Changing an antibody against a bacterial antibiotic biosynthesis monooxygenase, round by round

The target is an antibiotic biosynthesis monooxygenase from a Deltaproteobacteria bacterium, and the binder is an antibody Fv made of a VH and a VL chain, each numbered sequentially from its first residue.

Target sequence: MALTKIIIERKIKPGMENEFKRLMQEVLSRAVHSDGFISGETLQSVDDPTLYVTISQWKDISFWNDWVNSTERKKRQEEYERILSEPTRILALRYE

Starting antibody, VH and VL: VH: QVQLQQSGPGLVKPSQTLSLTCTVAGGSSSEDFYLYSWIRQPAGKGLEWIGRIGDDGRTKYNPSLKSRVTISVDTSKNQFSLRLSSVTAEDTAVYYCARISLNFFHPTYQLHVWGKGTTVTVSS VL: AIRMTQSPSSLSASVGDRVTITCQASQDIAFVLNWYQQKPGKAPKLLIYVASNLATGVPSRFSGSGFGTDFTFTISSLQPEDIATYYCQQQWDFPYTFGQGTKLEIK

A model of the two together, with the target as the first chain:
């Protein structure tokens, strides 16, 4: 229906960068097989090295909702929470 | 410098199973997730995607071939394989293997490494 | 399966010419389209991924554009080594499908 871009901002506790990278690659290995997944990348803030932004693209918001509510993704969310200094912020966006 | 080395028979009789192997030579990164694909091309014709397998063993197959195709990966041998059962003359083609490297933090997608191709003839 | 239709099926052009090849998808595939070059007797080589991104090591004379159903591949100044067949491929939905190819010859 409508191409959807998901932006996830995460602030990582200092010293947890390697664990974060491991978790993100595990997410990629599962997301690449999910219905509606198109692409994903994670970028680090120039101004704040503990801030990471993941940008992913999905065929439609419904595929993102199915993924984010999946058992596998919920398990990863619990792991993220241990290494974050702030709550995760998520924006779901579409083209006009 | 990564290379894909293809092996397998070039001649197969009708109704038999075509079996091809692709071996990854050179470095693989523990930080990357790999997708492995098979593609074929009949002489003088276009390309047909057969399917793929990820490092995690999960597969996707072309529905037109799904009942006859199996793709597998053996990480201990750095190999991935294609089996295509019940072949006919319509399966005569050049068969290519390919590998795509994926990394969330370095999304330079497109290190598409292809094998040189294996010409397979199905002949009675 | 998503059908990919290329135009033209073949063309001849002179060195230095601007060459344009089009690809049309049978449904909306957003930007999830690749372009490949295949020289005689060789495996295909990725030139353009995700409609407009140049693959590593590919000369800047190659470019791509498009979104939705209509895509364009361009060689800004044709070189003798560009003799090949060019294929588009969608990766929006399984099975991943290729266009029928465009054979490019140099006069």
């Amino acid at each position: 229906m409508a191409l959807t871009k998901i932006i996830i901002e995460r602030k990582i506790k200092p010293g947890m960068e390697n664990e974060f990278k491991r978790l993100m690659q595990e997410v990629l290995s599962r997301a690449v097989h999910s219905d509606g997944f198109i692409s994903g990348e994670t970028l680090q803030s120039v101004d704040d090295p503990t801030l990471y932004v993941t940008i992913s693209q999905w065929k439609d918001i419904s595929f993102w909702n199915d993924w984010v509510n999946s058992t596998e993704r919920k398990k990863r969310q619990e792991e993220y929470e241990r290494i974050l200094s702030e709550p995760t912020r998520i924006l779901a966006l579409r083209y006009e | 410098q990564v290379q894909l080395q293809q092996s397998g028979p070039g001649l197969v009789k009708p109704s038999q199973t075509l079996s091809l192997t692709c071996t990854v030579a050179g470095g693989s990164s523990s930080e990357d997730f790999y997708l492995y694909s098979w593609i074929r091309q009949p002489a003088g014709k276009g390309l047909e995607w057969i399917g793929r397998i990820g490092d995690d063993g999960r597969t996707k197959y072309n529905p037109s071939l799904k009942s006859r195709v199996t793709i597998s990966v053996d990480t201990s041998k750095n190999q991935f394989s294609l089996r295509l059962s019940s072949v006919t003359a319509e399966d005569t083609a050049v068969y290519y293997c390919a590998r795509i490297s994926l990394n969330f933090f370095h999304p330079t997608y497109q290190l598409h490494v292809w094998g040189k191709g294996t010409t397979v003839t199905v002949s009675s | 399966a998503i059908r990919m239709t290329q135009s033209p099926s073949s063309l001849s052009a002179s060195v230095g010419d601007r060459v344009t090849i089009t690809c049309q998808a049978s449904q909306d595939i957003a930007f999830v389209l690749n372009w490949y070059q295949q020289k005689p007797g060789k495996a295909p080589k990725l030139l353009i991924y995700v409609a407009s991104n140049l693959a590593t090591g590919v000369p800047s004379r190659f470019s791509g554009s498009g979104f939705g159903t209509d895509f364009t591949f361009t060689i800004s100044s044709l070189q003798p080594e560009d003799i090949a067949t060019y294929y588009c491929q969608q990766q929006w939905d399984f099975p991943y499908t290729f266009g029928q190819g465009t054979k490019l010859e140099i006069k």

The structures and the binding changes below were all computed by a structure prediction model, which scored each variant's interface; none were measured.

1. Round 1 made two VH changes, Arg52 to Tyr in CDR-H2 and Pro107 to Asn in CDR-H3. The modelled interface deteriorated, so the parent sequence stayed as it was. Arg52 had hydrogen-bonded through its side chain to the backbone of target Val32; Tyr52 packed against target His33 instead. Position 107 had no steady contact before or after. VH Phe104 also lost a backbone hydrogen bond to target Gln25. Losing Arg52's charged, hydrogen-bonding group may have cost more than the new ring contact returned, though the two changes were not separated.

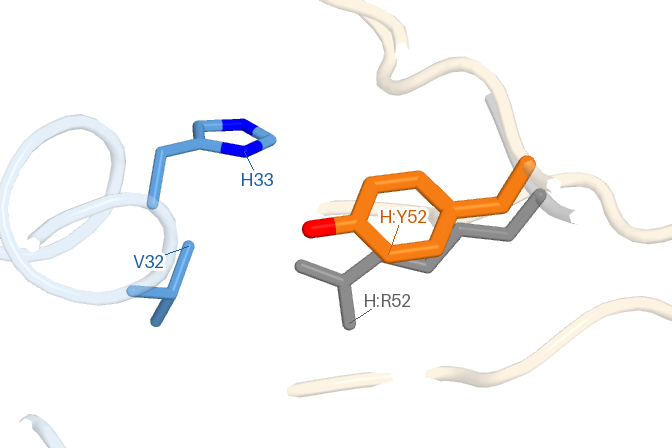
Close-up of VH Arg52 to Tyr, with the old side chain in gray, the new one in orange and the target's Val32 and His33 in blue. Here and below, any dashes link polar atoms that lie close in one sampled model; only those that persist from model to model count as bonds in the text.

2. Round 2 combined VH Asp32 to Ser in CDR-H1, VH Arg52 to Tyr again, and VL Trp92 to Phe in CDR-L3. Predicted affinity fell, and nothing was carried forward. Residue 32 only grazed target Gln25 in either form, and Tyr52 again swapped the Val32 hydrogen bond for packing on His33. Trp92 had covered target Ile38 and Lys59; Phe92 kept Lys59 and its backbone hydrogen bond there, but touched Met1 rather than Ile38. Phe is smaller than Trp, which may explain part of the loss.

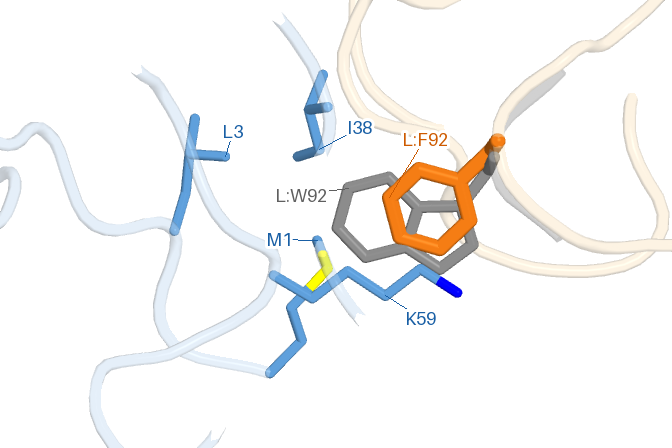
Close-up of VL Trp92 to Phe beside the target's Met1, Leu3, Ile38 and Lys59.

3. Round 3 made four changes: VH Phe33 to Leu, VH Arg52 to Lys, VH Arg58 to Lys and VL Phe31 to Tyr. Together they were computed to be unfavorable, and the parent sequence was kept. Leu33 held target Ser29 and added Leu28, while Tyr31 kept Leu3 and Gln57 and gained a hydrogen bond to Gln57. Lys52, however, had no steady contact, and Lys58 only skimmed target His33, where Arg58 had packed. Lys keeps Arg's positive charge but has fewer hydrogen-bonding groups, so charge alone was probably not enough at these positions.

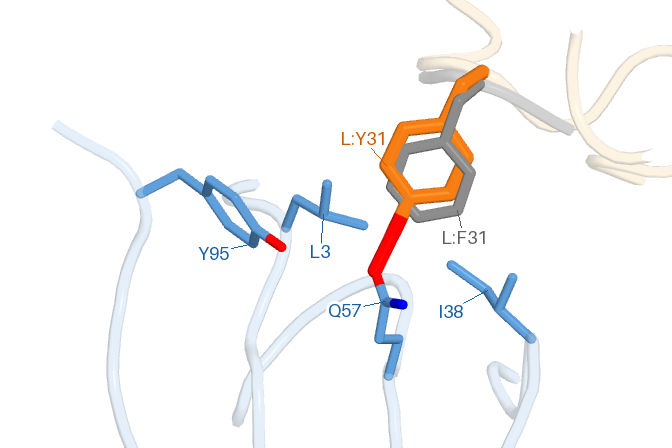
Close-up of VL Phe31 to Tyr beside the target's Leu3, Ile38, Gln57 and Tyr95.

4. Round 4 paired VH Leu35 to His in CDR-H1 with VL Ala30 to Asn in CDR-L1. The pair was predicted to destabilize the complex severely, and the parent sequence stood. Leu35 had packed on target Val32, and Ala30 had lightly touched target Leu3. The model could not settle on a placement for the new antibody, so there are no new contacts to compare. Putting a polar His where a greasy Leu had met Val32 is a plausible cause, but Asn30 cannot be ruled out.

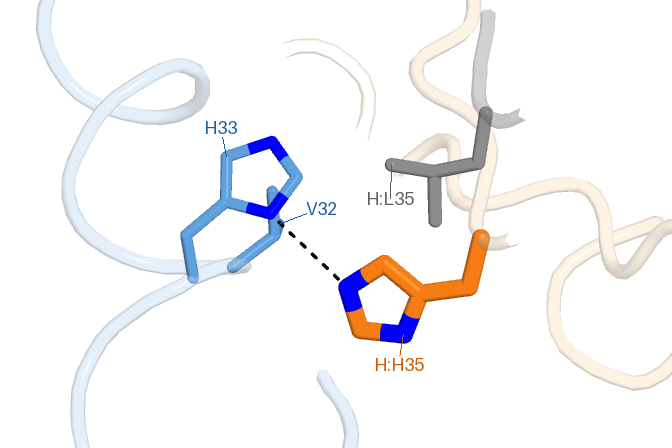
Close-up of VH Leu35 to His beside the target's Val32 and His33.

5. Round 5 changed three VH residues: Glu31 to Gln, Leu35 to Val and Tyr109 to Thr. Predicted affinity fell steeply, and none were kept. The backbone hydrogen bond from residue 31 to target Gln25 disappeared, Val35 no longer reached target Val32, and Thr109 lost Tyr109's light touch on Ser39 and Gly40. VH Phe104 and Phe105 lost contacts too. VH Lys60 gained a salt bridge with target Asp35, which did not compensate. Val and Thr are smaller than the residues they replaced, which may have left gaps.

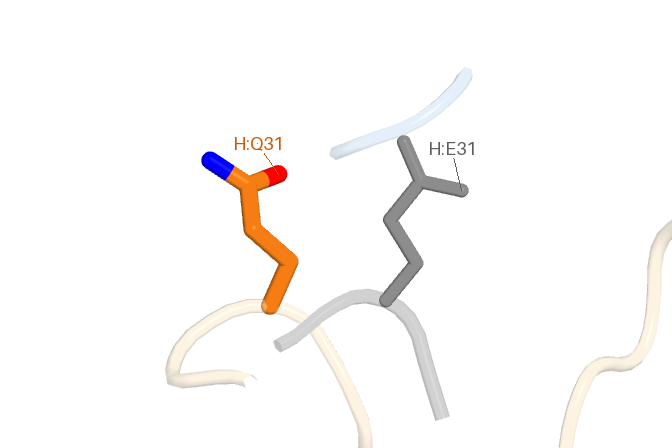
Close-up of VH Glu31 to Gln, where no target residue lies close enough to be drawn.

6. Round 6 made two CDR-H3 changes, VH Asn103 to Tyr and VH Thr108 to Asn. The modelled interface deteriorated, leaving the parent sequence in place. Asn103 had brushed target Gln25 and Leu28, but Tyr103 made no steady contact. Asn108 gained only a faint touch on Ser39 and Gly40. Nearby, VH Phe105 lost its packing on target Phe20 and Met24. The much bulkier Tyr may have disturbed the loop, though that is a guess.

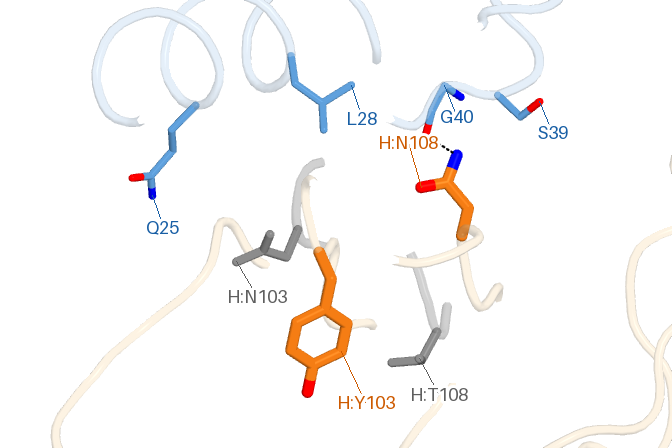
Close-up of VH Asn103 to Tyr and Thr108 to Asn beside the target's Gln25, Leu28, Ser39 and Gly40.

7. Round 7 changed three VL residues: Ala30 to Tyr in CDR-L1, Asn53 to Lys in CDR-L2 and Gln91 to Trp in CDR-L3. The modelled interface improved, and all three changes entered the parent sequence. Tyr30 packed on target Leu3 and Tyr95, where Ala30 had barely reached Leu3. Trp91 packed on target Ile38, which Gln91 had not touched, while Lys53 made no steady contact. Some VH contacts were lost, including Arg52's hydrogen bond to Val32. The likeliest benefit is the added aromatic surface, but the three changes were not tested apart.

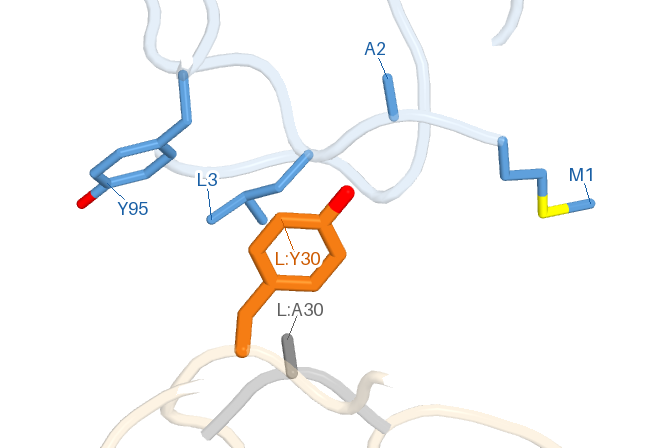
Close-up of VL Ala30 to Tyr beside the target's Met1, Ala2, Leu3 and Tyr95.

8. Round 8 made four VH changes: Tyr34 to Thr, Asp56 to Gln, Asn103 to Gly and Tyr109 to Thr. As a set they were computed to be unfavorable, and the parent sequence was unchanged. Gln56 packed on target His33 much as Asp56 had, and Thr34 gained a slight touch there. Gly103 and Thr109 lost the light contacts their predecessors made, with Gln25 and with Gly40 and Glu41. The contacts shifted too little to explain the result with any confidence.

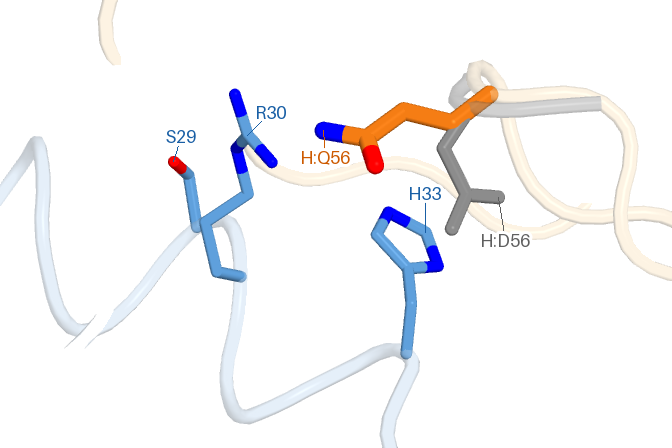
Close-up of VH Asp56 to Gln beside the target's Ser29, Arg30 and His33.

9. Round 9 joined VH Phe105 to Val in CDR-H3 with VL Tyr30 to Asn. Predicted affinity dropped sharply, and both changes were discarded. Phe105 had packed on target Lys21, Met24, Gln25 and Thr42; Val105 merely grazed Thr42 and Leu43. Asn30 kept Leu3 but gave up Tyr95. Val is smaller and has no ring, so it probably could not fill the space Phe105 had occupied. The return of Arg52's hydrogen bond to Val32 did not make up the difference.

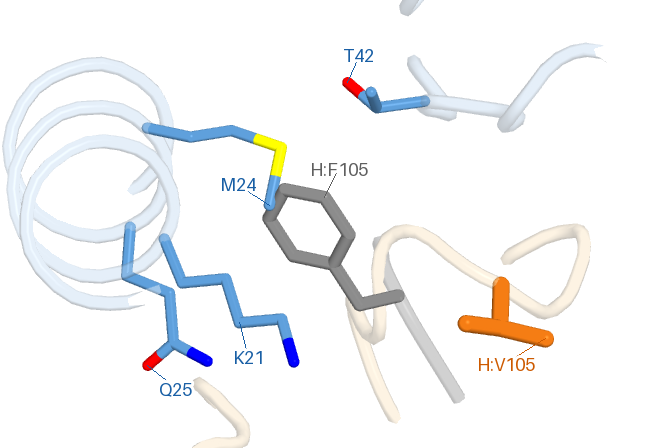
Close-up of VH Phe105 to Val beside the target's Lys21, Met24, Gln25 and Thr42.

10. Round 10 altered two VL residues, Val32 to Leu and Trp92 to Val. The pair was predicted to destabilize the complex strongly, so the parent sequence remained. Leu32 still packed on target Ile38, as Val32 had. Trp92 had covered target Leu3, Ile38 and Lys59, whereas Val92 kept only a backbone hydrogen bond to Lys59. The lost surface of the large aromatic ring is a reasonable suspect, since the contact at position 32 was preserved.

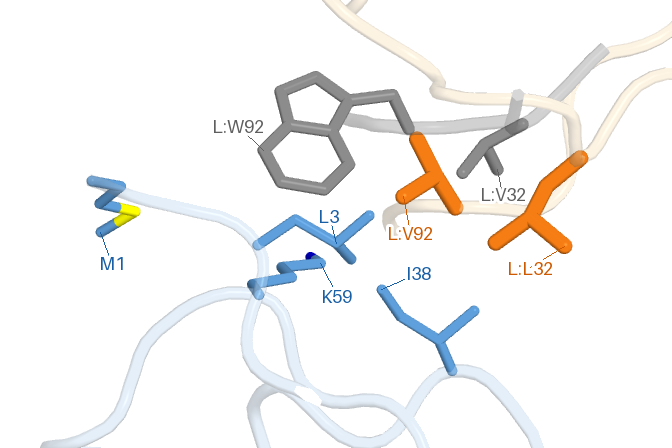
Close-up of VL Trp92 to Val and Val32 to Leu beside the target's Met1, Leu3, Ile38 and Lys59.

11. Round 11 brought together VH Asp56 to Ser, VH Phe104 to Val and VL Trp91 to Asp. The modelled interface deteriorated badly, and nothing was retained. Phe104 had packed across target Leu28, Val32, Phe37, Gly40 and Glu41 and paired backbone to backbone with Thr42. Val104 touched only Gln25 and Leu28, without that pairing. Asp91 no longer packed on Ile38, and Ser56 just skimmed His33. Replacing greasy Trp with charged Asp beside Ile38 looks unfavorable, but all three sites lost contact.

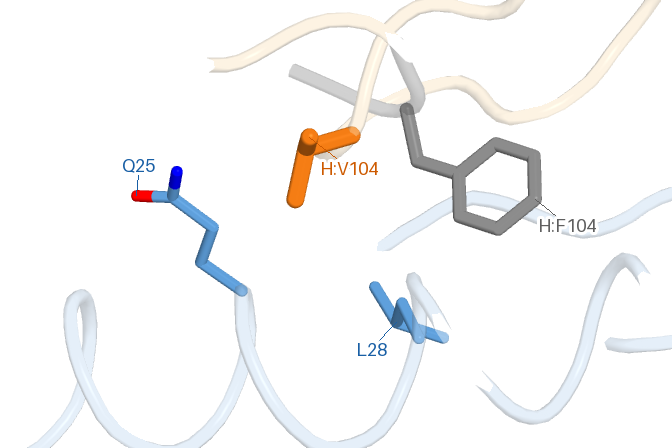
Close-up of VH Phe104 to Val beside the target's Gln25 and Leu28, with the old antibody laid onto the new pose.

12. Round 12 made three CDR-H3 changes: VH Phe104 to Leu, Phe105 to Tyr and Gln110 to Ser. Predicted affinity fell, and the parent sequence carried on. Leu104 packed only on target Leu28 and lost the backbone pairing with Thr42. Tyr105 held Lys21 but let go of Met24, Gln25 and Thr42. Residue 110 touched nothing steadily in either form. Tyr is more polar than Phe, which may suit position 105 less well, yet the neighboring change clouds the comparison.

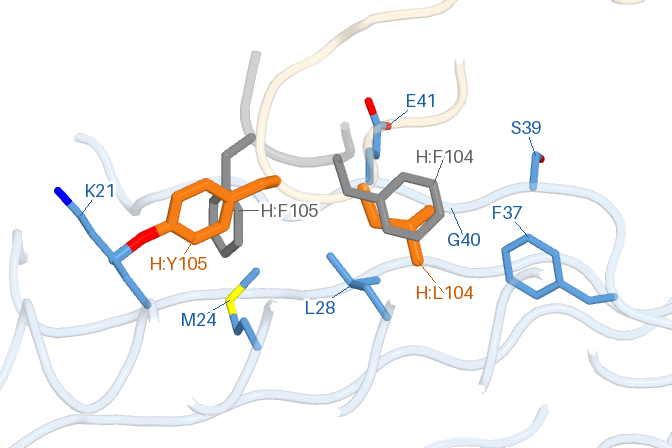
Close-up of VH Phe104 to Leu and Phe105 to Tyr beside the target's Lys21, Met24, Leu28, Phe37, Ser39, Gly40 and Glu41.

13. Round 13 tested VH Asn103 to Asp with VL Phe31 to Asn. The combination was computed to be unfavorable and was dropped. Asp103 grazed target Gln25 just as Asn103 had. Phe31 had packed on target Leu3 and Gln57, while Asn31 only brushed Gln57. A small polar side chain is a poor substitute for a ring against greasy Leu3, which may account for much of the loss.

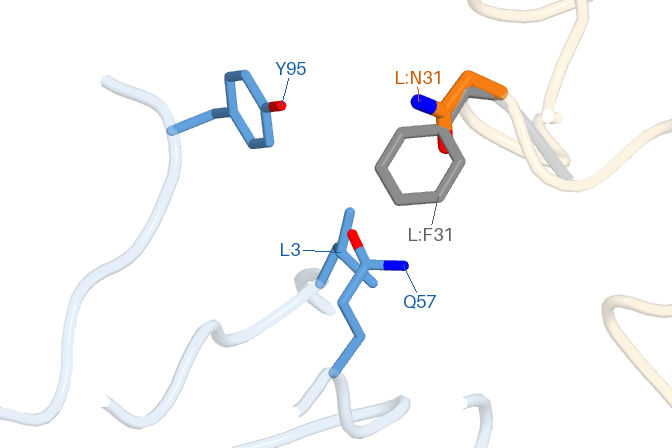
Close-up of VL Phe31 to Asn beside the target's Leu3, Gln57 and Tyr95.

14. Round 14 changed VH Phe33 to Tyr and, once more, VH Phe104 to Leu. The two were predicted to stabilize the complex, and both joined the parent sequence. Tyr33 packed on target Ser29 and Val32 and hydrogen-bonded to His33, which Phe33 could not do through its side chain. Leu104 this time kept the backbone pairing with Thr42, added a backbone hydrogen bond to Gln25 and packed on Met24, Leu28, Gly40 and Glu41. Arg52 also regained its hydrogen bond to Val32. The polar group on Tyr33 probably helped, but the gain belongs to the pair.

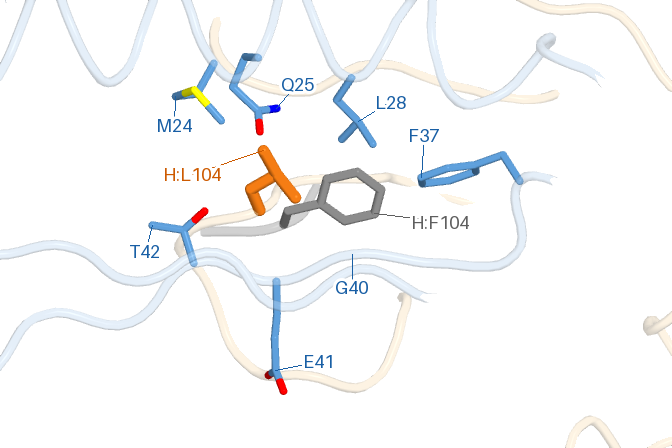
Close-up of VH Phe104 to Leu beside the target's Met24, Gln25, Leu28, Phe37, Gly40, Glu41 and Thr42.

15. Round 15 made three charge-altering changes: VH Glu31 to Lys, VH Arg58 to Glu and VL Trp92 to Glu. Predicted affinity collapsed, and the parent sequence was retained. Before, residue 31 had made a backbone hydrogen bond to target Gln25, Arg58 had packed on His33, and Trp92 had covered Leu3, Ile38 and Lys59. No reliable placement emerged afterwards, so the new contacts cannot be read. A negative charge near Lys59 might sound attractive, but Glu92 would also give up Trp92's broad greasy surface.

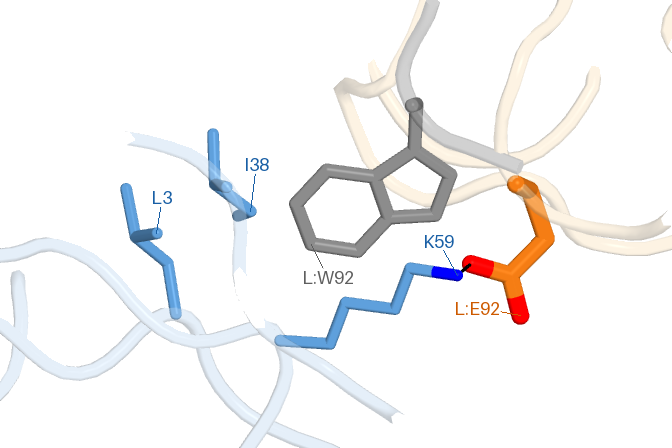
Close-up of VL Trp92 to Glu beside the target's Leu3, Ile38 and Lys59.

16. Round 16 made four VH changes: Arg52 to Tyr, Asp56 to Ser, Arg58 to Leu and Phe105 to Lys. The modelled interface deteriorated greatly, and none were adopted. The antibody settled in a shifted position. Phe105 had packed on target Phe20, Lys21, Met24, Thr42 and Tyr52; Lys105 only grazed Gln25. Tyr52 and Leu58 had no steady contact, and Ser56 lost Asp56's salt bridge with Arg30. A positive charge suits neither the greasy residues around Phe105 nor nearby Lys21, though four changes at once leave the blame shared.

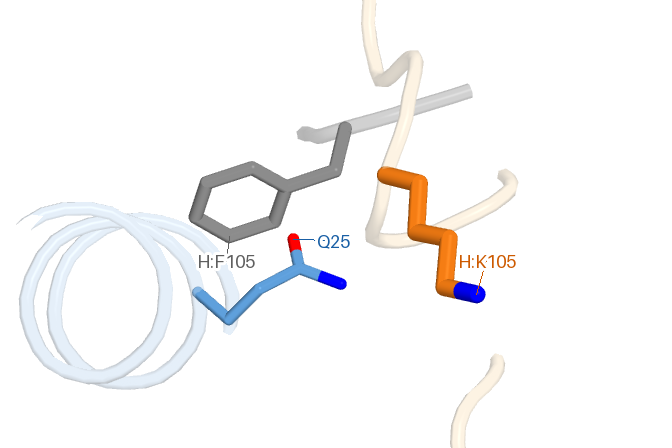
Close-up of VH Phe105 to Lys beside the target's Gln25, with the old antibody laid onto the new pose.

17. Round 17 made four VH changes: Asp56 to Arg, Ser101 to Thr, Leu104 to Ala and Gln110 to Asp. Predicted affinity rose, and all four were carried into the parent sequence. Asp56's salt bridge with target Arg30 was gone, but Arg56 hydrogen-bonded to both the side chain and the backbone of Ser29 and packed along Arg30 despite the like charge. Ala104 gave up Gly40 and Glu41 yet kept Met24, Leu28 and the backbone hydrogen bonds to Gln25 and Thr42. Residues 101 and 110 had no steady contact. Arg56's extra hydrogen bonds are the clearest gain, but no variant isolated them.

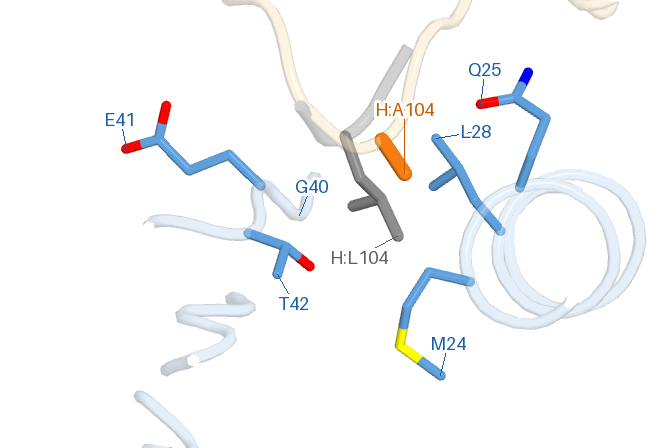
Close-up of VH Leu104 to Ala beside the target's Met24, Gln25, Leu28, Gly40, Glu41 and Thr42.

The parent sequence after round 17 was the best of the run, with a modelled interface far better than the starting antibody's. It differs by eight changes: VH Phe33 to Tyr, Asp56 to Arg, Ser101 to Thr, Phe104 to Ala and Gln110 to Asp, and VL Ala30 to Tyr, Asn53 to Lys and Gln91 to Trp.

Best design, VH and VL: VH: QVQLQQSGPGLVKPSQTLSLTCTVAGGSSSEDYYLYSWIRQPAGKGLEWIGRIGDRGRTKYNPSLKSRVTISVDTSKNQFSLRLSSVTAEDTAVYYCARITLNAFHPTYDLHVWGKGTTVTVSS VL: AIRMTQSPSSLSASVGDRVTITCQASQDIYFVLNWYQQKPGKAPKLLIYVASKLATGVPSRFSGSGFGTDFTFTISSLQPEDIATYYCQQWWDFPYTFGQGTKLEIK

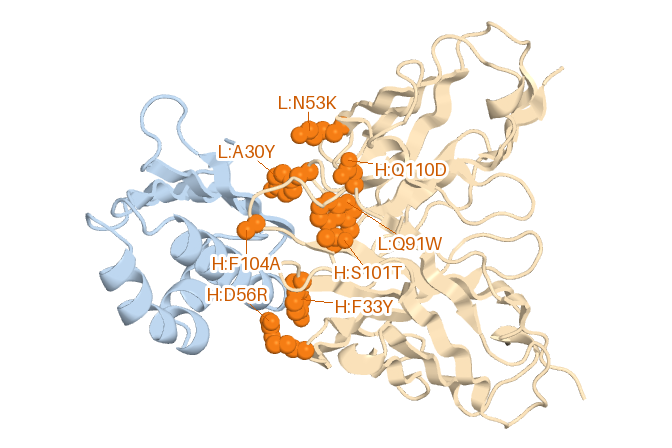
The whole final complex, with the target in pale blue, the antibody in pale orange and the side chains that differ from the start as orange spheres.

What this target wants from a binder, as far as the predictions go, is greasy and aromatic surface backed by a few well-placed hydrogen bonds. On VH, the predictions favor Phe at 105, set among target Phe20, Met24 and Tyr52; Val, Tyr and Lys all came out worse there, always alongside other changes. Leu35, against target Val32, fared better than His or Val. Position 104 tolerated a small side chain when its backbone bonds to Gln25 and Thr42 held, so size seems to matter less there.

Around target Ser29 to His33, the predictions favor side chains that can hydrogen-bond: Tyr at VH 33 and Arg at 52 and 56. Arg58, which packs on His33, also outlasted Lys, Glu and Leu. Arg52's bond is not essential to every gain, since round 7 improved without it.

On VL, broad aromatic side chains are favored at 30, 31, 91 and 92, where they cover target Leu3, Ile38, Lys59 and Tyr95. Phe, Val and Glu at 92, and Asp at 91, all appeared in weaker variants. The things to avoid, on this evidence, are small or charged replacements in these greasy patches, and trust in charge matching alone. Most changes were tested in groups, so these are leanings rather than rules, and only experiments could show whether any of these antibodies binds.